The site on TsaB, the dimerization subunit of a tRNA threonylcarbamoyltransferase complex, here from Candidatus Woesebacteria, poses a problem of mixed chemistry. Its helices expose leucine, isoleucine and valine among charged side chains, tyrosines and polar loops. A binder has to cover the greasy surface without stranding polar groups that were satisfied in water. The structures and outcomes described here are all computed, with the designs judged at their predicted interface, and none is measured.

Target sequence: MKLYIDTSNSQNIKIILDEEVFETQSHKNSSQFLLSFIDESLKKKKKKIRDIKSIEVNVGPGSFTGLRVGVSVANILGYELNIPVNGVDIKTKKYLNIKYE

Starting minibinder, 83 residues: MSKEERREAALKEAIKYLEKALKKSEDGDDAGIIYAVEQAVKKLKKKGYDKGFLLLLANIAKEFLPNKEVADEFIEIVEKILA

Computed backbone of the complex, before any changes:
């Protein structure tokens, strides 16, 4: 399963699981909410976090705070699942940075 | 505790500490970011989280620091704690 994360808008979270779009409003403490929203969306598809085999995340442009949330969660998930994020192997020596501009 | 449960716990703890660092960043409190992450690294190291995971946490939080030289020095300090 492929996970796409877009938090470039500070008041909206969009994820795509394969080709199915899930959206919700984001509020304060967005990192914990984003992880919960991913988990809830996986449950609706009767899937688990470990069924994710690759991650793509929007690194910008957009809200700096919103982008930090999405990129942080993507990096941590990619590391724990040992899967690529934006085609980068997080566990070997790299992590994604915000492409803010 | 199963390996899956340990992974879920690690994810939740890492995100909690990064959220603290993010809030300090919104206040412009660079010393607060550094302190929060150093305490997190020390505490999680005692719980047996691997050095690669803790260094990843620190590198994510490093991006919240506006001064590149301060950020690089912070990572060097974290690497020493983990050595």
């Amino acid at each position: 399963m492929k996970l796409y994360i877009d938090t470039s808008n500070s008041q909206n979270i969009k994820i795509i699981l394969d080709e199915e779009v899930f959206e919700t409003q984001s509020h304060k403490n967005s990192s914990q909410f984003l992880l919960s929203f991913i988990d809830e969306s996986l449950k609706k598809k009767k899937k688990k976090i470990r069924d994710i085999k690759s991650i793509e995340v929007n690194v910008g442009p957009g809200s700096f705070t919103g982008l930090r949330v999405g990129v942080s969660v993507a990096n941590i998930l990619g590391y724990e699942l040992n899967i690529p994020v934006n085609g980068v192997d997080i566990k070997t020596k790299k992590y994604l940075n915000i492409k803010y501009e | 505790m199963s390996k899956e449960e340990r992974r879920e716990a690690a994810l939740k703890e890492a995100i909690k500490y990064l959220e603290k660092a993010l809030k300090k960043s919104e206040d412009g409190d660079d010393a607060g970011i550094i302190y929060a992450v150093e305490q997190a690294v020390k505490k999680l190291k005692k719980k047996g989280y691997d050095k690669g995971f803790l260094l990843l946490l620190a590198n994510i939080a490093k991006e919240f620091l506006p001064n590149k030289e301060v950020a690089d020095e912070f990572i060097e300090i974290v690497e020493k704690i983990l050595a």

The binder presents its first and third helices to the target. Each variant is compared with the template, the best design up to that point.

## Variant 1: positions 7, 11 and 63

The binder changes are arginine 7 to lysine, leucine 11 to valine and glutamate 63 to arginine. Arg7 lies near the like-charged target Arg50, and Leu11 rests on target Ile76, Leu77 and Glu80. Glu63 touches target Tyr95 and Asn97, its backbone hydrogen bonding to Arg68. The variant ranks worse. No reliable docking emerges, so the shorter hydrophobe and the charge reversal remain only suspects.

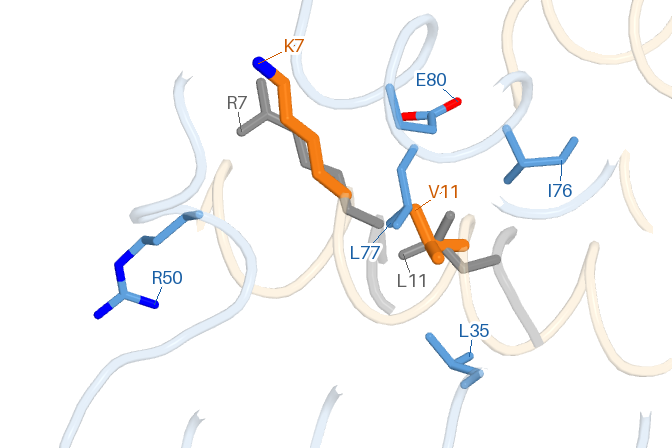
Leucine 11 to valine and arginine 7 to lysine near target Arg50, Ile76, Leu77 and Glu80, with old side chains gray, new ones orange and target residues blue. The close-ups each come from a single predicted structure, whose polar contacts are dashed; the text counts only contacts that most of the models share.

## Variant 2: positions 11, 12 and 64

This variant takes leucine 11 to lysine, lysine 12 to glycine and phenylalanine 64 to leucine. Leu11 covers the target's Ile76 and Leu77, Lys12 grazes its Leu35, and Phe64 lies against its Arg68. The set is predicted to be harmful, and the binder's placement becomes uncertain. A charge on hydrophobic surface and a flexible glycine within a helix are both plausible liabilities.

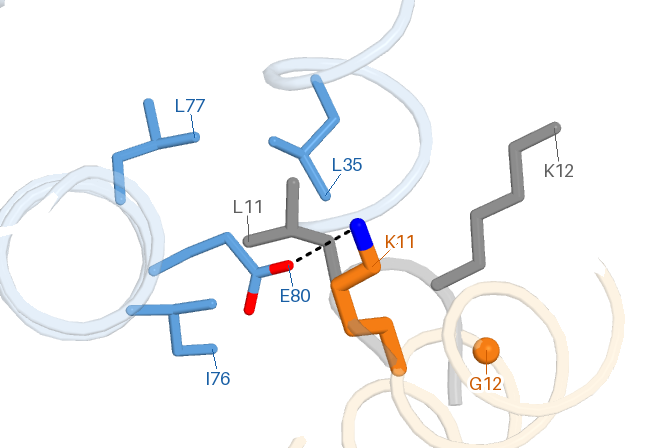
Leucine 11 to lysine and lysine 12 to glycine, with target Leu35, Ile76, Leu77 and Glu80.

## Variant 3: position 50

In a binder loop that hydrogen bonds to target Tyr79, the change is aspartate 50 to glutamate. It is predicted to be harmless. Glutamate keeps the bond and adds some packing on the tyrosine, suggesting that either acid can reach. The template keeps aspartate.

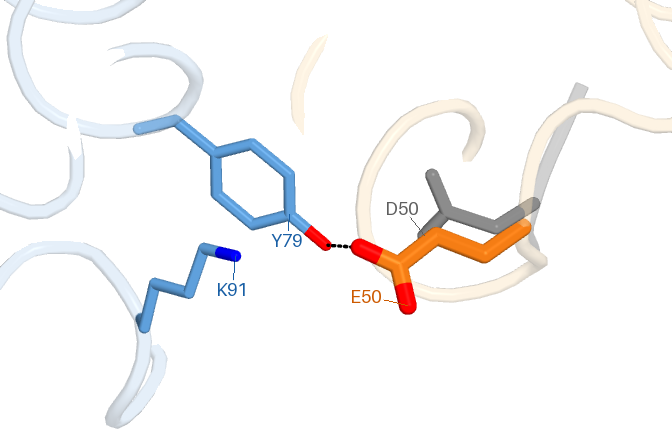
Aspartate 50 to glutamate, with target Tyr79 and Lys91.

## Variant 4: position 7

Changing arginine 7 to tryptophan removes the binder's positive charge beside target Arg50. The result is expected to be a weaker binder. The model offers no trustworthy arrangement to inspect, but the rigid indole may cost more than any relief of repulsion returns.

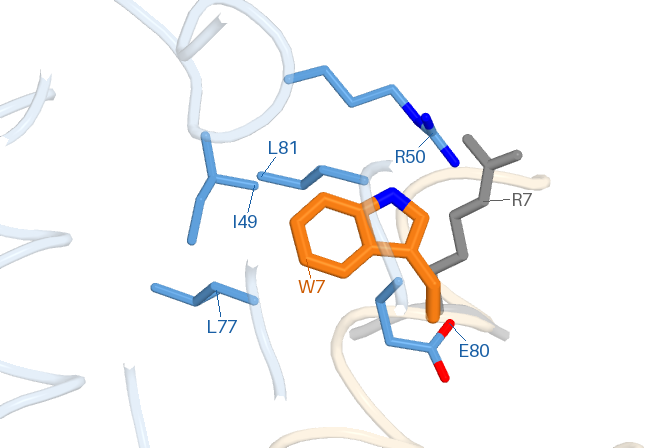
Arginine 7 to tryptophan, with target Arg50, Leu77, Glu80 and Leu81.

## Variant 5: position 15

Next comes isoleucine 15 to asparagine, where the first helix meets target Ser31, Gln32, Leu35 and Val73. This ranks worse, with no dependable binding geometry. A small amide is probably a poor cover for the leucine and valine, and asparagine also favors helices less.

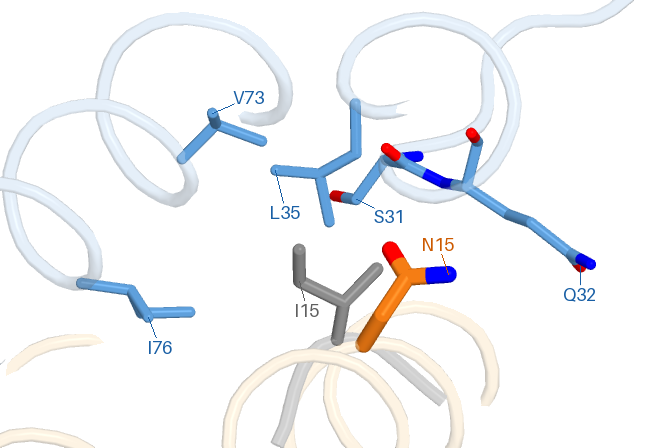
Isoleucine 15 to asparagine, with target Ser31, Gln32, Leu35 and Val73.

## Variant 6: position 12

Lysine 12 to glutamate reverses a binder charge that only brushes target Leu35. The change is predicted to be harmful, and the docking is again in doubt. So marginal a contact does not explain the result.

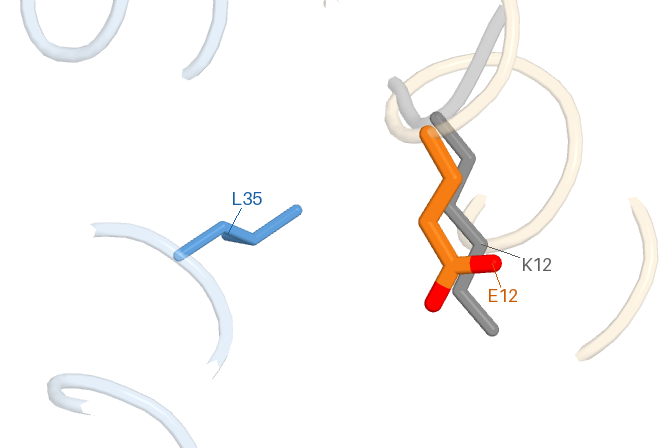
Lysine 12 to glutamate, with target Leu35.

## Variant 7: position 64

On the third helix, phenylalanine 64 to methionine replaces the ring lying against target Arg68. This variant is expected to be a stronger binder and becomes the template. Methionine still rests on the arginine. Binder Ser25 loses its hydrogen bond to Arg68, while Glu19 gains bonds to target Gln32 and the Ile15 backbone gains one to target Ser31. The benefit may come from the whole binder settling differently.

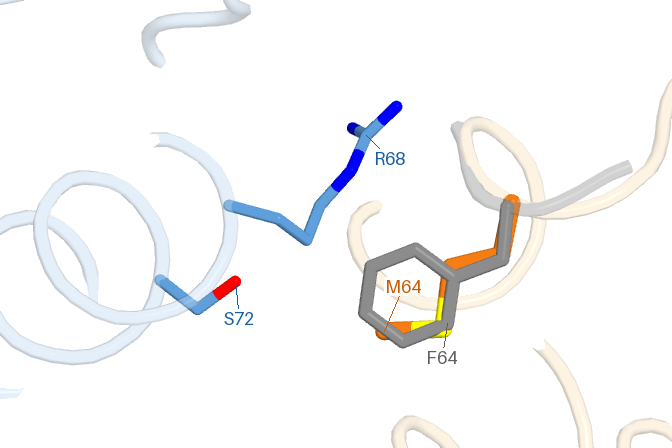
Phenylalanine 64 to methionine, with target Arg68 and Ser72.

## Variant 8: positions 7, 60 and 63

The changes are arginine 7 to glutamine, isoleucine 60 to methionine and glutamate 63 to isoleucine. In this template, Arg7 touches target Glu80, Ile60 touches target Ile76, and Glu63 hydrogen bonds to target Arg68, Tyr95 and Asn97. The combination ranks worse. Gln7 bonds to target Arg50 and the Glu80 backbone, and Met60 spreads further, but Ile63 makes no hydrogen bonds. Binder Phe53 and Leu57 also leave target Ile76. These losses may outweigh the gains.

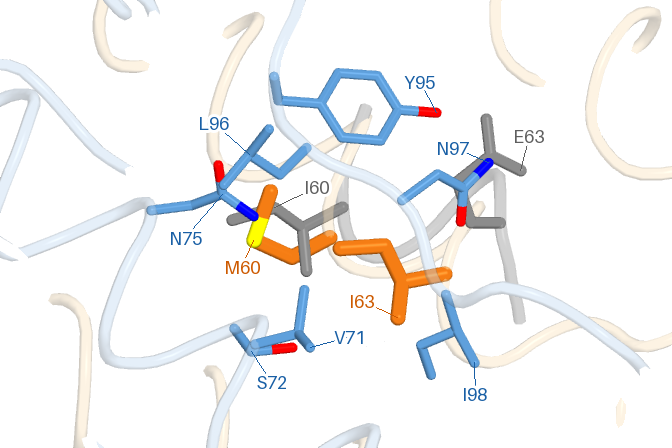
Glutamate 63 to isoleucine and isoleucine 60 to methionine, with target Ser72, Asn75, Tyr95 and Asn97.

## Variant 9: position 56

Leucine 56 to phenylalanine enlarges a binder residue nestled among target Asn75, Ile76, Tyr79, Ile90 and Tyr95. A much weaker binder is expected. The ring misses Ile76, and although binder Arg7 gains a salt bridge to target Glu80, binder Glu19, Asp50 and Glu63 each lose hydrogen bonding. Such scattered losses suggest that the ring shifts the binder on its site.

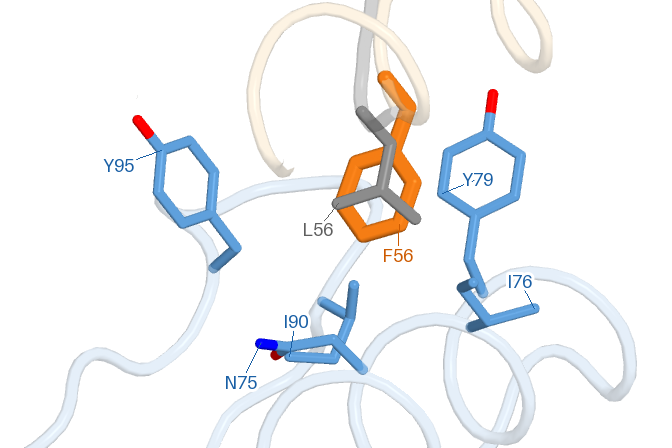
Leucine 56 to phenylalanine, with target Asn75, Ile76, Tyr79, Ile90 and Tyr95.

## Variant 10: positions 14, 22 and 56

Here alanine 14 to valine accompanies leucine 22 to phenylalanine and leucine 56 to methionine. Ala14 touches target Ile76, Leu22 touches target Arg68 and Val69, and Leu56 fills the pocket just described. Together they are predicted to be harmful. Val14 and Phe22 add bulk without finding new partners, while Met56 lets go of target Tyr79 and Ile90. Poorer pocket filling is plausible, though no change is isolated.

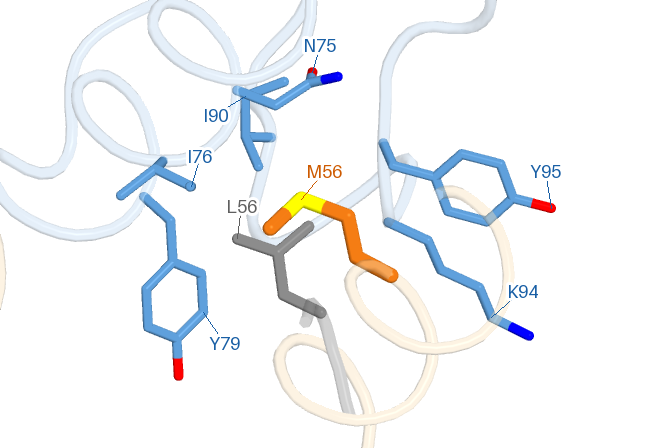
Leucine 56 to methionine, with target Asn75, Ile76, Tyr79, Ile90 and Tyr95.

## Variant 11: position 63

Glutamate 63 to leucine alters the binder residue that hydrogen bonds to target Arg68, Tyr95 and Asn97. It ranks worse. Leucine reaches only target Ile98, and binder Leu11 slips off target Ile76 and Leu77. This polar corner seems to prefer a hydrogen-bond acceptor, consistent with the earlier variants carrying arginine or isoleucine here.

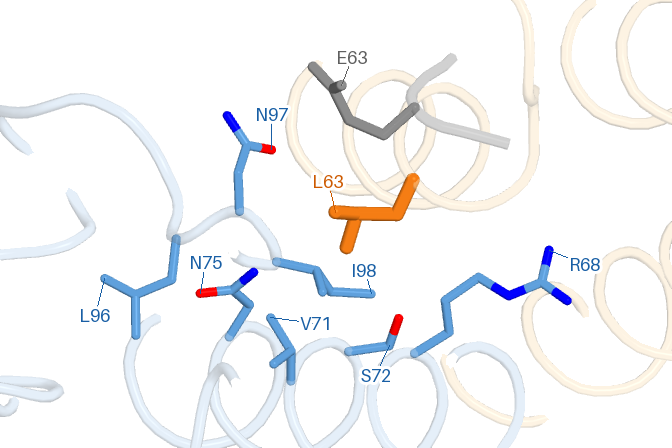
Glutamate 63 to leucine, with target Arg68, Asn97 and Ile98.

## Variant 12: positions 4, 19 and 59

This variant combines glutamate 4 to aspartate, glutamate 19 to methionine and asparagine 59 to aspartate. Glu4 forms a salt bridge with target Arg50, Glu19 hydrogen bonds to target Gln32, and Asn59 leans on target Tyr95. It ranks far worse, and the complex cannot be modelled with confidence. Methionine cannot replace a carboxylate's bonds, and Asp4 has less reach, but the blame cannot be apportioned.

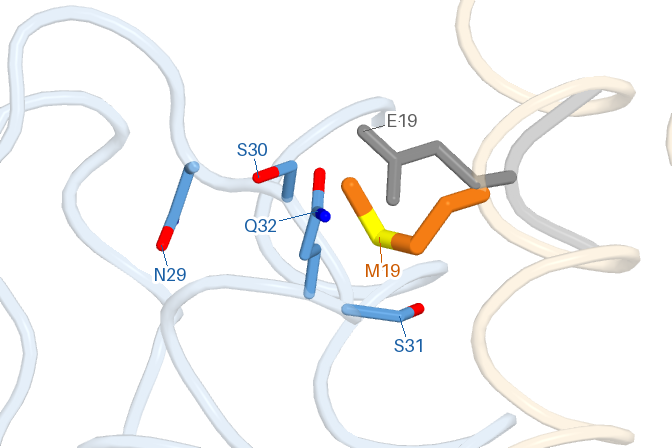
Glutamate 19 to methionine, with target Asn29, Ser30, Ser31 and Gln32.

## Variant 13: positions 7, 23 and 56

The changes are arginine 7 to valine, lysine 23 to arginine and leucine 56 to arginine. Arg7 touches target Glu80, Lys23 has no consistent partner, and Leu56 sits between target Ile76, Tyr79 and Tyr95. The variant is expected to be a weaker binder. Val7 adds target Leu81, and Arg23 stays free. Arg56 bonds to target Asn75 and the Ile90 backbone but leaves Ile76; those bonds may not repay the cost of putting a charge in this pocket.

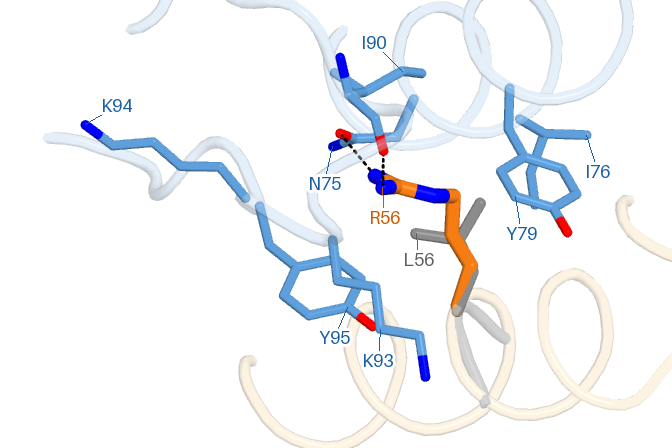
Leucine 56 to arginine, with target Asn75, Ile76, Tyr79, Ile90 and Tyr95.

## Variant 14: position 59

Asparagine 59 to lysine lengthens and charges the binder side chain beside target Tyr95. This is predicted to be harmful. Lysine retains the contact and binder Ser25 regains its bond to target Arg68, so the contacts give no clear cause.

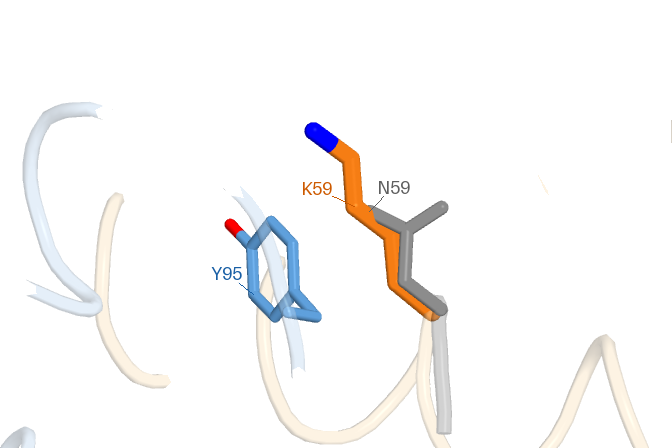
Asparagine 59 to lysine, with target Tyr95.

## Variant 15: positions 53, 60 and 64

The third helix takes phenylalanine 53 to leucine, isoleucine 60 to leucine and methionine 64 to tryptophan. Phe53 covers target Ile76, Tyr79 and Glu80, Ile60 touches target Ile76, and Met64 meets target Arg68. The set is predicted to be helpful, and all three changes enter the template. Leu53 covers less but keeps the backbone bond to Tyr79, Leu60 adds target Ser72 and Asn75, and Trp64 lies on Arg68. Binder Glu63 loses its bonds to target Arg68 and Asn97. An indole suits an arginine neighbor, though the credit belongs to the group.

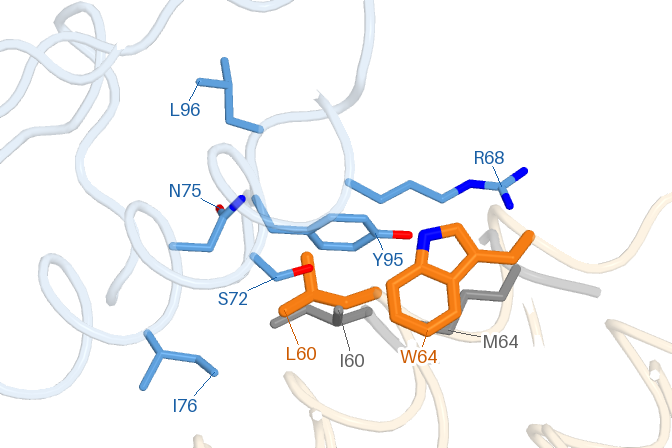
Isoleucine 60 to leucine and methionine 64 to tryptophan, with target Arg68, Ser72, Asn75 and Ile76.

## Variant 16: position 11

Leucine 11 to isoleucine moves a methyl branch in a binder residue that now touches target Leu35, Ile76, Leu77 and Glu80. The variant ranks far better and becomes the template. Isoleucine trades Ile76 for target Leu81. On the third helix, binder Leu55 and Asn59 engage target Thr92, and Leu56 recovers target Ile90. A better local shape probably reseats both helices. Valine, tried only alongside other changes, shares this branching but is shorter.

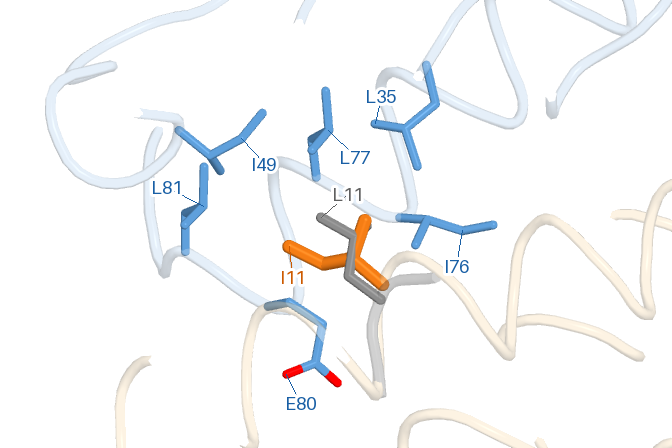
Leucine 11 to isoleucine, with target Leu35, Ile76, Leu77, Glu80 and Leu81.

## Variant 17: position 60

Leucine 60 to tyrosine puts a ring where the binder currently meets target Asn75 and Tyr95. It is expected to be a much weaker binder. Tyr60 bonds to the backbone of target Arg68 and touches Val71, Ser72 and Tyr95, but binder Ile15 and Glu19 lose their bonds to target Ser31. The ring may be levering the first helix out of place.

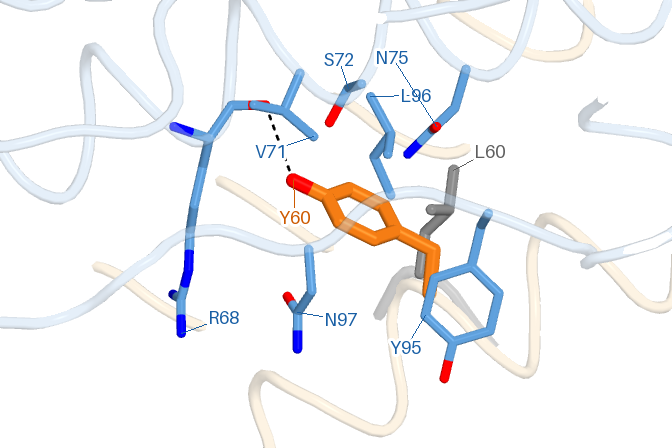
Leucine 60 to tyrosine, with target Arg68, Val71, Ser72, Asn75 and Tyr95.

## Variant 18: position 26

Glutamate 26 to tyrosine replaces a binder residue touching target Thr65. It ranks about the same. The tyrosine keeps Thr65 and adds packing and a hydrogen bond to the backbone of target Asn29, while binder Leu22 loses target Val69. These effects may cancel, and the template keeps glutamate.

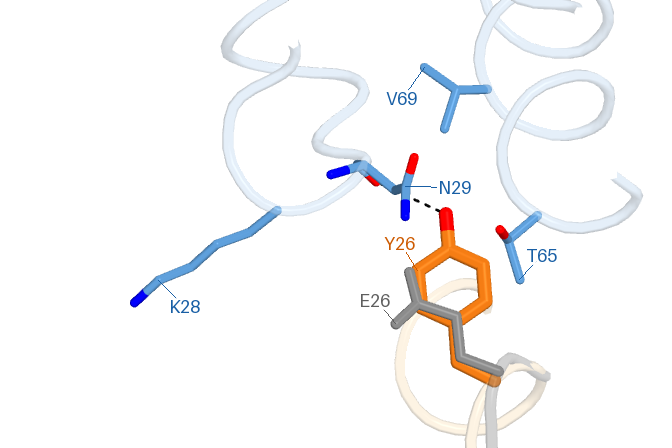
Glutamate 26 to tyrosine, with target Asn29, Thr65 and Val69.

## The design and its site

The best design is variant 16, carrying Ile11, Leu53, Leu60 and Trp64. It ranks far better than the start, and its interface is predicted with confidence.

Final sequence: MSKEERREAAIKEAIKYLEKALKKSEDGDDAGIIYAVEQAVKKLKKKGYDKGLLLLLANLAKEWLPNKEVADEFIEIVEKILA

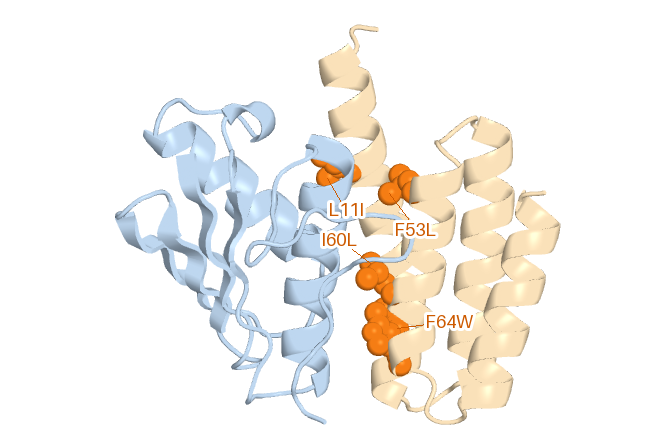
The final complex, with the target pale blue, the binder pale orange and side chains that differ from the start as orange spheres.

The predictions favor aliphatic side chains of the right shape at the center. Binder position 11 prefers isoleucine against target Leu35, Leu77 and Leu81, with Ile15 alongside on target Val73 and Ile76. Leucine suits position 56, among target Tyr79, Ile90 and Tyr95, and position 60, beside target Asn75. Against target Arg68, methionine at position 64 improves on phenylalanine, and tryptophan belongs to a further favorable combination.

Around that core, the models favor keeping the binder's acids: Glu4 at target Arg50, Glu19 at target Ser30 through Gln32, either acid at position 50 for target Tyr79, and Glu63 at target Tyr95. The evidence for Glu4 and Glu19 comes from a combined variant and is less direct.

The predictions argue most strongly against aromatic rings at binder positions 56 and 60. They also disfavor asparagine at 15, leucine at 63, tryptophan at 7, glutamate at 12 and lysine at 59. A new local contact appears worthwhile only if both helices stay well seated.